# Reshaping a helical binder for MntR

An arginine stands out on one helix of the transcriptional regulator MntR from Thermodesulfobacteriota, offering a charged tip and a long aliphatic stem beside a hydrophobic patch. An 86-residue minibinder starts with two helices laid across this surface. All structures and outcomes here are computed, so experiments could show something different.

Target sequence: MDGLSASQEDYLEVIFHLSRDKRQARAKDIAQALKVSRASVTEALRGLSKRKLINYAPYEAISLTVGGRKAALDVVQRHQALKNFFIRILAVDEDLADRGACRVEHAAPPEIIKRLTALGLFLEKRDKALLAEFTNSLSSADNKRL

Starting binder: SAAALIGLYDYLKDVIIEYTKKKVKQGNKDLAKAEAKLAKDPGNEEYKEKVDLIKDYIDNTEVVGKEALEDLKEVFTQAIKAFLNN

Predicted starting complex, target first:
Amino acid sequence: MDGLSASQEDYLEVIFHLSRDKRQARAKDIAQALKVSRASVTEALRGLSKRKLINYAPYEAISLTVGGRKAALDVVQRHQALKNFFIRILAVDEDLADRGACRVEHAAPPEIIKRLTALGLFLEKRDKALLAEFTNSLSSADNKRL
Amino acid sequence: SAAALIGLYDYLKDVIIEYTKKKVKQGNKDLAKAEAKLAKDPGNEEYKEKVDLIKDYIDNTEVVGKEALEDLKEVFTQAIKAFLNN
Repeated sequence: MDGLSASQEDYLEVIFHLSRDKRQARAKDIAQALKVSRASVTEALRGLSKRKLINYAPYEAISLTVGGRKAALDVVQRHQALKNFFIRILAVDEDLADRGACRVEHAAPPEIIKRLTALGLFLEKRDKALLAEFTNSLSSADNKRL
Repeated sequence: SAAALIGLYDYLKDVIIEYTKKKVKQGNKDLAKAEAKLAKDPGNEEYKEKVDLIKDYIDNTEVVGKEALEDLKEVFTQAIKAFLNN
């Protein structure tokens, strides 16, 4: 097992978000965000600390190491890129796109997700008018059937 | 086109299925190794914990794959419905 588990990636992503804007992540906030017990959080944080992805010490806020921040940023970027592909290319609503991106990003090879999202960005960059036309055809679906 | 969306869905579905199978297959190989070590030293708590962790990894990998397939289907169902109702 040389890579991060889906669970470990979820923890890193939450820690990254909780650490924004000079805030510091706390075990109780992680547990609340992931809807898991405090005991489960403690076990997961110990594993991440063993991998040198976080700084984890008694009575201190949890913080990302340099390597942990890089890994967390990669996870966040993959999630956002796939979510944006679902919204912008497939015209899917934000809630479903967010849930779908979260689950699909952990179940597919990162290189496939990278290529898919790169295609989406290329289409947006090169042909905004065509993309807007495609998107409008999808969003006017309420008034038409096949 | 709707055919293009269905094709993309089928492709991504197969990608997820194959990736899940690959990870489970590797996990089962690692489990066999860990169980062999435990059999040679049955009272070793570290080896017992390793076996349990690998089993949990395999189970979690399968659940993640199944949940991803469910959400992928829902995403593309919404996309196709929106396209066909245009």

Each step alters the binder and is compared with the baseline, the best design so far.

## p.Val75Ile

How would binding shift with p.Val75Ile? It would probably strengthen, and this becomes the baseline. On the binder's second helix, isoleucine keeps valine's contacts with target Phe86 and Leu96 and adds Gly100, plausibly filling spare room. The pose shifts, and binder Ile16 leaves target Val104.

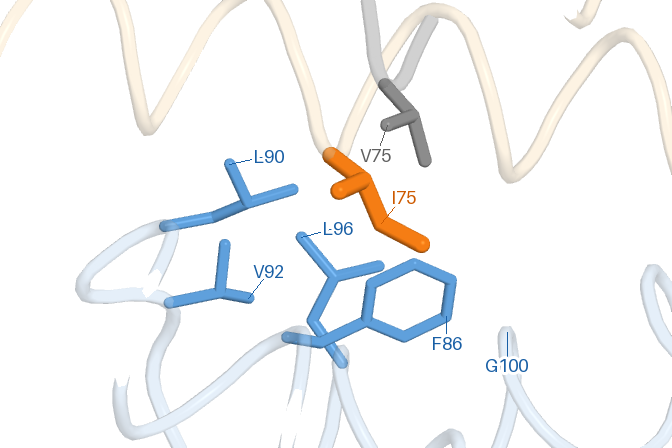
The p.Val75Ile site, with the old side chain gray, the new one orange, and target Phe86, Leu96 and Gly100 blue. Only one of the repeated predictions is pictured each time, with dashes for its possible hydrogen bonds; some don't hold up in repeat predictions, and the text doesn't count them.

## p.Ala82Lys

Is p.Ala82Lys a help, a hindrance or neither? A predicted hindrance, so it is dropped. Alanine, near the second helix's end, has no lasting partner, whereas lysine hydrogen-bonds to the backbone of target Ala91 and pairs with Asp93. These gains do not explain the setback.

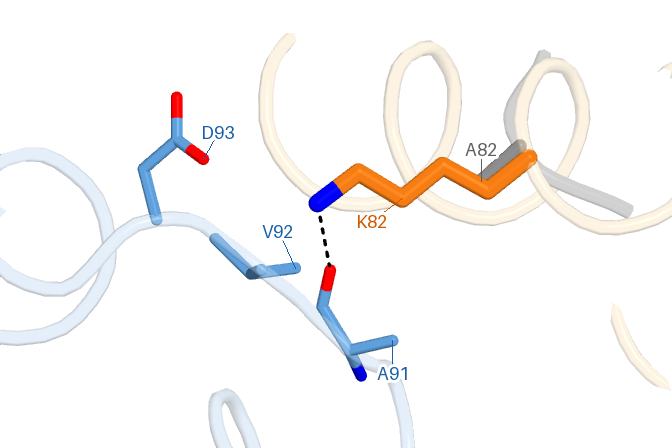
Binder p.Ala82Lys beside target Ala91, Val92 and Asp93.

## p.Ile16Leu/p.Ala68Ile/p.Phe83Leu

Would p.Ile16Leu/p.Ala68Ile/p.Phe83Leu disrupt binding? Yes, severely, in the prediction, and the baseline stands. Beforehand, binder Ile16 touches target Ala107, binder Ala68 meets target Arg103 and Val104, and binder Phe83 lacks a steady partner. The variant cannot be placed reliably. Crowding at position 68 is possible, but no substitution is isolated.

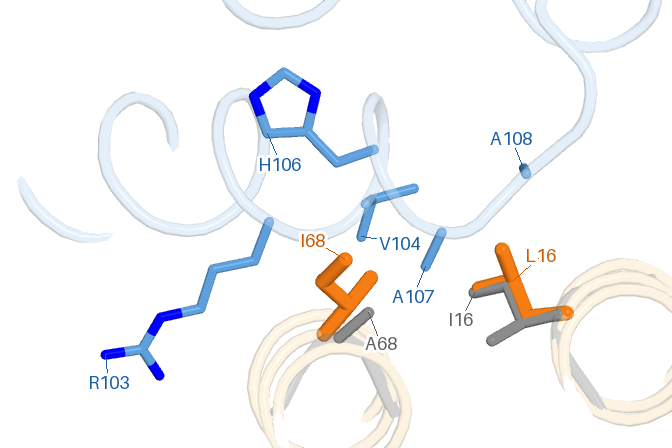
Binder p.Ala68Ile and p.Ile16Leu overlaid on the earlier pose, with target Arg103, Val104 and Ala107.

## p.Lys23Arg

What would p.Lys23Arg do to binding? Probably little, so lysine stays. On the first helix, arginine turns a glancing contact with target His106 into a hydrogen bond to its backbone, without evident benefit.

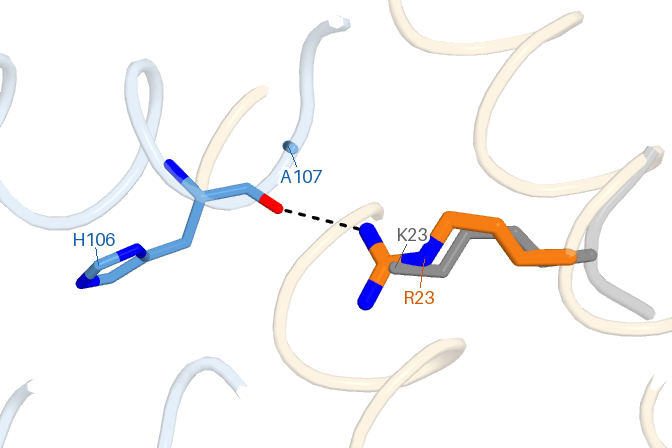
Binder p.Lys23Arg near target His106 and Ala107.

## p.Ser1Tyr/p.Ile16Leu/p.Gln78Tyr

Does p.Ser1Tyr/p.Ile16Leu/p.Gln78Tyr help or hinder? It greatly hinders predicted binding and is discarded. In the baseline, binder Ser1 has no stable contact and Ile16 meets target Ala107. Binder Gln78 rests on target Val92 and Leu96 while hydrogen-bonding to Asp93. No dependable pose remains afterward. Tyrosine may not reproduce glutamine's bonds, though Leu16 could also be responsible.

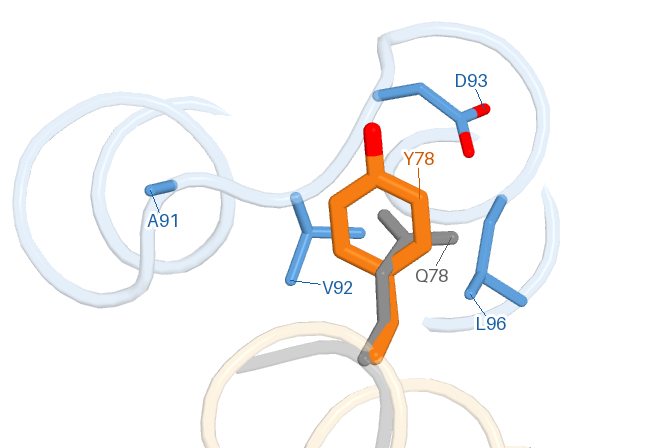
Binder p.Gln78Tyr overlaid on the earlier pose, with target Val92, Asp93 and Leu96.

## p.Ile75Leu

Would p.Ile75Leu upset binding? Yes, a large loss is predicted, so isoleucine remains. Its fit against target Phe86, Leu96 and Gly100 gives way to an uncertain pose. The two side chains are the same size, which suggests that the position of the branch matters.

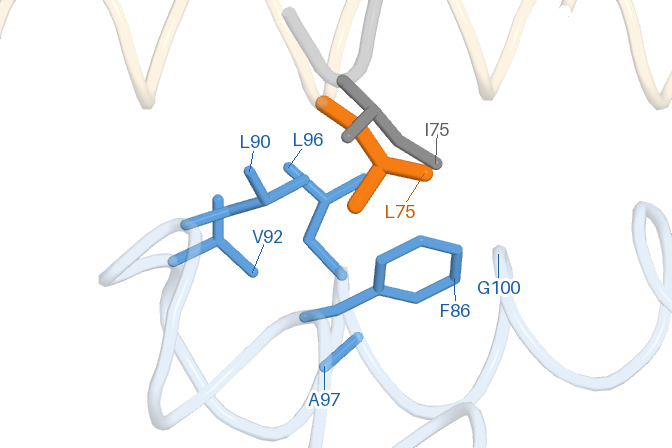
Binder p.Ile75Leu among target Phe86, Leu96 and Gly100.

## p.Ala79Met

How would binding respond to p.Ala79Met? It would likely weaken sharply, and the baseline holds. Alanine on the second helix sits against target Leu90, while methionine yields no trustworthy arrangement. The space is probably too tight for a long side chain.

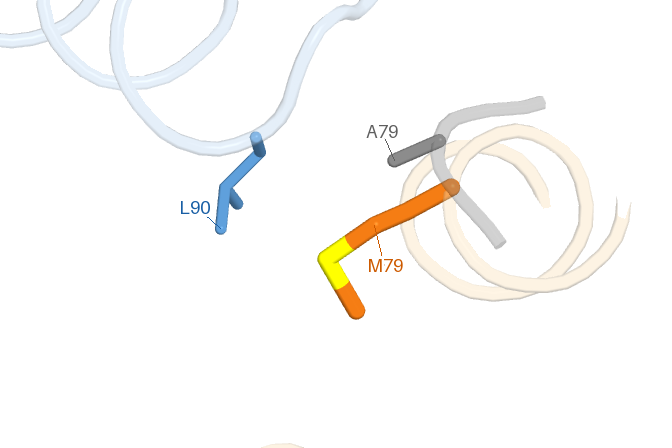
Binder p.Ala79Met next to target Leu90.

## p.Leu53Glu

What is the verdict on p.Leu53Glu? A large predicted help, making this the new baseline. Leucine on the second helix has no regular partner, but glutamate touches target Met1 and forms a salt bridge with Arg51. Elsewhere, binder Tyr57 gains target Met1 and Ser5, and binder Lys23 bonds to the backbone of target His106. Binder Val64 and Asp71 lose packing against target Ala107 and Arg103, respectively. The new charge pair may anchor this end of the helix.

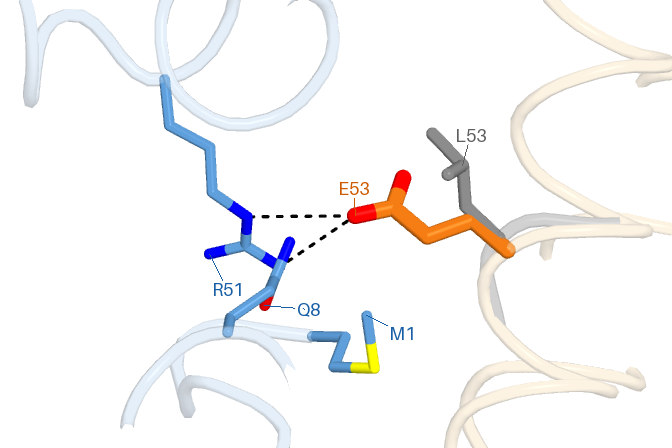
Binder p.Leu53Glu with target Met1, Gln8 and Arg51, the old binder overlaid on the new pose.

## p.Ile16Tyr

Would p.Ile16Tyr disturb binding? Yes, modelled binding suffers badly, so isoleucine is retained. In this baseline it reaches from the first helix to target Val104 and Ala107. With tyrosine the placement becomes unreliable, perhaps because the ring is too bulky.

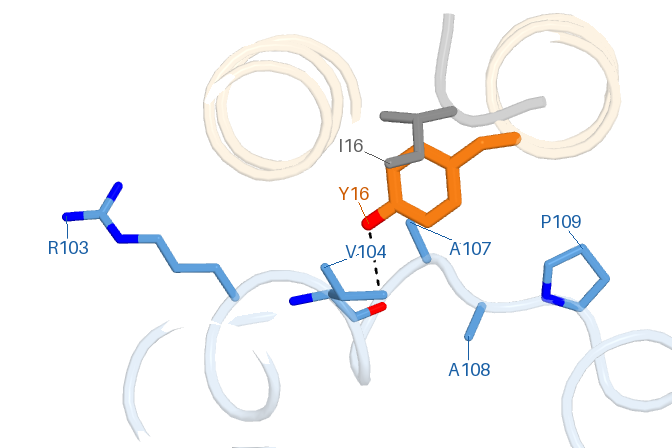
Binder p.Ile16Tyr facing target Val104, Ala107 and Pro109.

## p.Val15Leu/p.Tyr19Asp/p.Asn60Thr

Which way would p.Val15Leu/p.Tyr19Asp/p.Asn60Thr move binding? It would likely fall steeply, and the set is dropped. Binder Val15 lies against target Pro109 and Ile112, binder Tyr19 covers target Ala107 through Pro109, and binder Asn60 bonds to the backbone of target Ala6 and Ser7. The variant has no convincing pose. Replacing a ring with a charge over nonpolar surface looks costly, but is not tested alone.

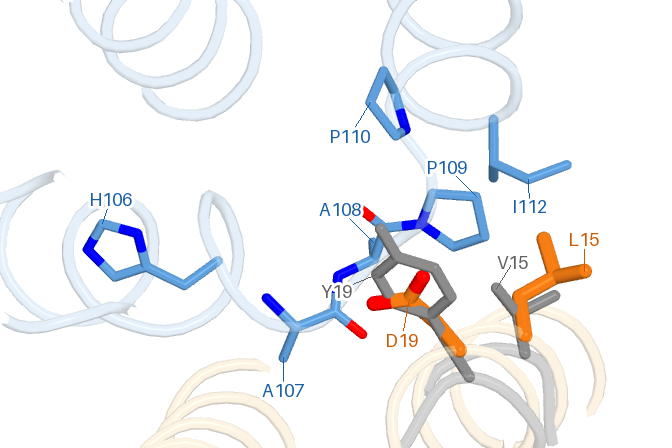
Binder p.Tyr19Asp and p.Val15Leu overlaid on the earlier pose, with target Ala107, Pro109 and Ile112.

## p.Glu53Phe/p.Ile54Val/p.Glu74Lys

Is p.Glu53Phe/p.Ile54Val/p.Glu74Lys a help or a hindrance? A computed hindrance, leaving the baseline unchanged. Phenylalanine trades target Met1 and the Arg51 salt bridge for Glu43 and Ala44, while valine loses a faint touch on Met1. Lysine keeps target Leu96 but puts positive charge near Arg99, formerly a salt-bridge partner. Poorer charge matching may contribute at either site.

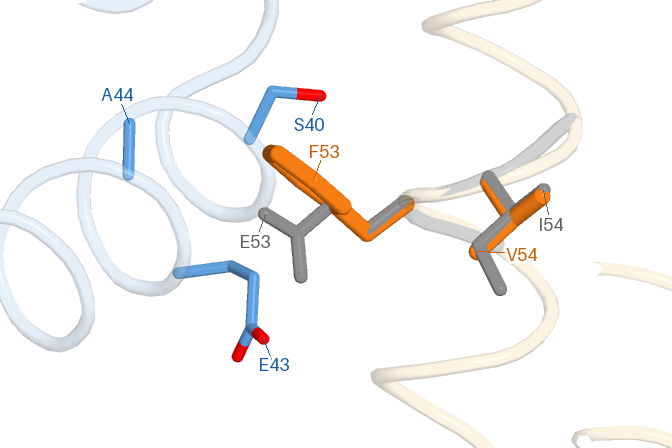
Binder p.Glu53Phe and p.Ile54Val with target Ser40, Glu43 and Ala44, the old binder overlaid on the new pose.

## p.Asp30Asn

Would p.Asp30Asn disrupt binding? No, predicted binding looks undisturbed, and aspartate stays. This first-helix residue rests on target Met1 and bonds to its backbone, whereas asparagine only grazes it. That bond appears dispensable.

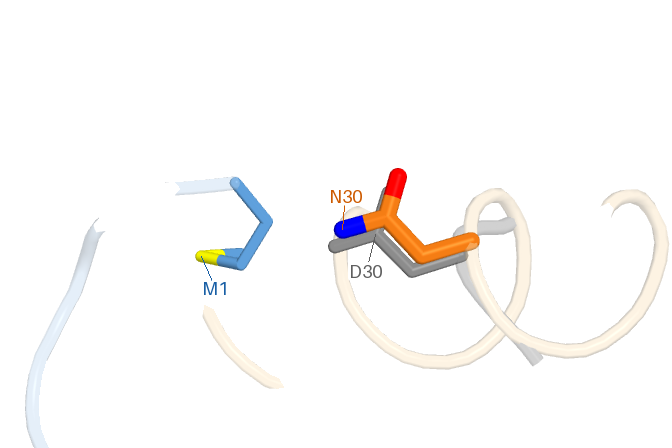
Binder p.Asp30Asn beside target Met1.

## p.Asp71Gly

How would binding change with p.Asp71Gly? Probably hardly at all, so the baseline stands. Glycine gives up salt bridges to target Arg99 and Arg103 and contact with Gly100. Binder Glu74 now pairs with target Arg103, and binder Tyr11 bonds to target Arg115, which may compensate.

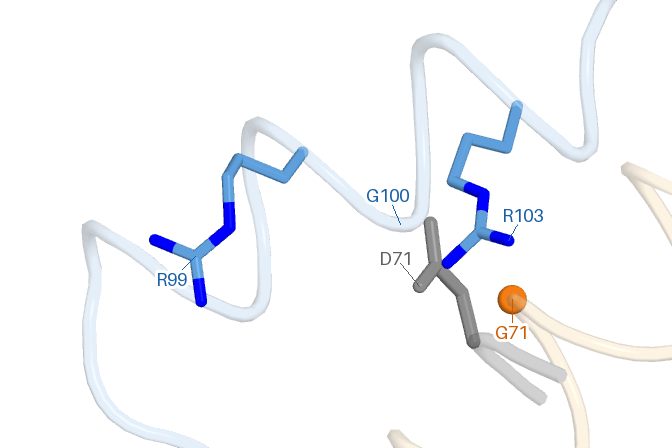
Binder p.Asp71Gly opposite target Arg99, Gly100 and Arg103.

## p.Phe76Ile

Does p.Phe76Ile help, hinder or do neither? Neither, by the prediction, and it is not kept. The smaller side chain on the second helix only brushes target Leu90, but binder Leu8 picks up that residue, possibly offsetting the lost ring contact.

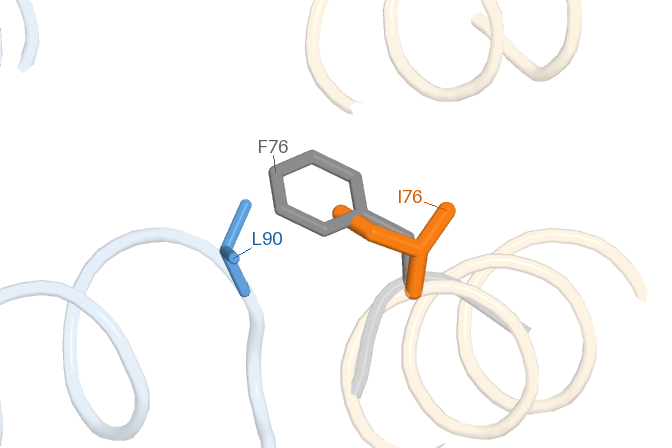
Binder p.Phe76Ile near target Leu90.

## p.Tyr11Phe/p.Ile16Val/p.Glu67Lys

Would p.Tyr11Phe/p.Ile16Val/p.Glu67Lys impair binding? Yes, weaker binding is expected, so the set is discarded. Phenylalanine loses target Ile112, and valine keeps Ala107 but loses Val104. Lysine still lies against target Arg103, with like charges replacing a salt bridge. Lost packing and repulsion could both contribute.

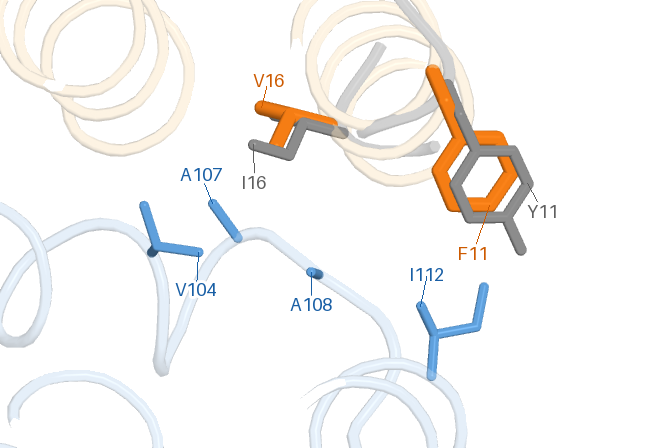
Binder p.Ile16Val and p.Tyr11Phe with target Val104, Ala107 and Ile112.

## p.Lys50Arg/p.Asn60Asp/p.Asp71Leu

How would binding shift with p.Lys50Arg/p.Asn60Asp/p.Asp71Leu? It would probably strengthen, and all three are kept. Arginine exchanges a faint touch on target Met1 for a place near the like-charged Arg51. Aspartate preserves the bonds to the backbone of target Ala6 and Ser7 and adds packing there. Leucine keeps target Gly100 and lies against Arg99 and Arg103 instead of forming salt bridges. Closer packing may outweigh the electrostatic costs, though no single substitution can be credited.

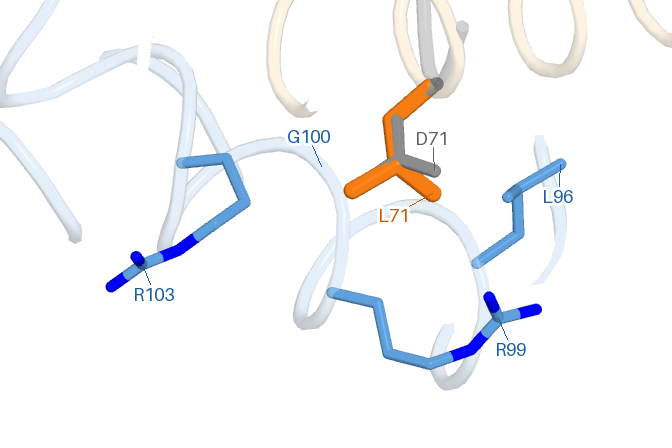
Binder p.Asp71Leu against target Arg99, Gly100 and Arg103.

## What MntR wants from a binder

The best design carries p.Lys50Arg/p.Leu53Glu/p.Asn60Asp/p.Asp71Leu/p.Val75Ile and is predicted to bind far better than the start, with a confidently modelled interface.

Final binder: SAAALIGLYDYLKDVIIEYTKKKVKQGNKDLAKAEAKLAKDPGNEEYKERVDEIKDYIDDTEVVGKEALELLKEIFTQAIKAFLNN

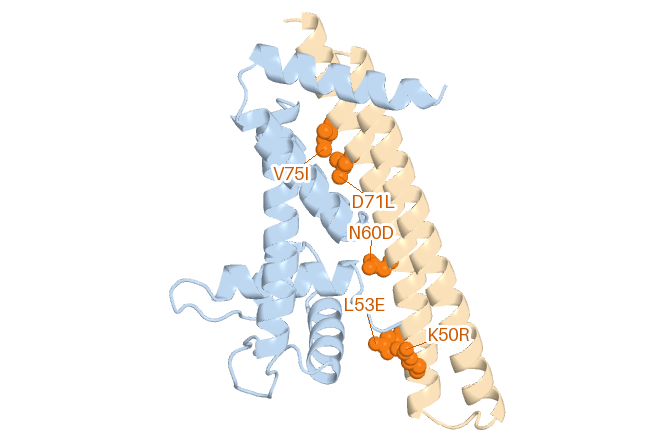
The whole final complex, with the target pale blue, the binder pale orange, and side chains that differ from the start as orange spheres.

The predictions favor a closely fitted hydrophobic core. On the binder, that means isoleucine at 75 against target Phe86 and Leu96, a small alanine at 79 against target Leu90, and isoleucine at 16 against target Ala107. Binder Val15, Tyr19, Ala68 and the hydrogen-bonding Gln78 also look worth keeping, although they are only changed in combinations.

Around this core, the predictions favor glutamate at binder position 53, even though its salt bridge is not seen in the final model. Less directly, they support glutamates at 67 and 74, facing target Arg103 and Arg99. Binder position 71 needs no charge and accepts leucine, while asparagine or aspartate at 60 reaches the target backbone. The changes to avoid are extra bulk at 16 or 79, leucine at 75, lysine at 82 and, probably, lysines facing the target's arginines.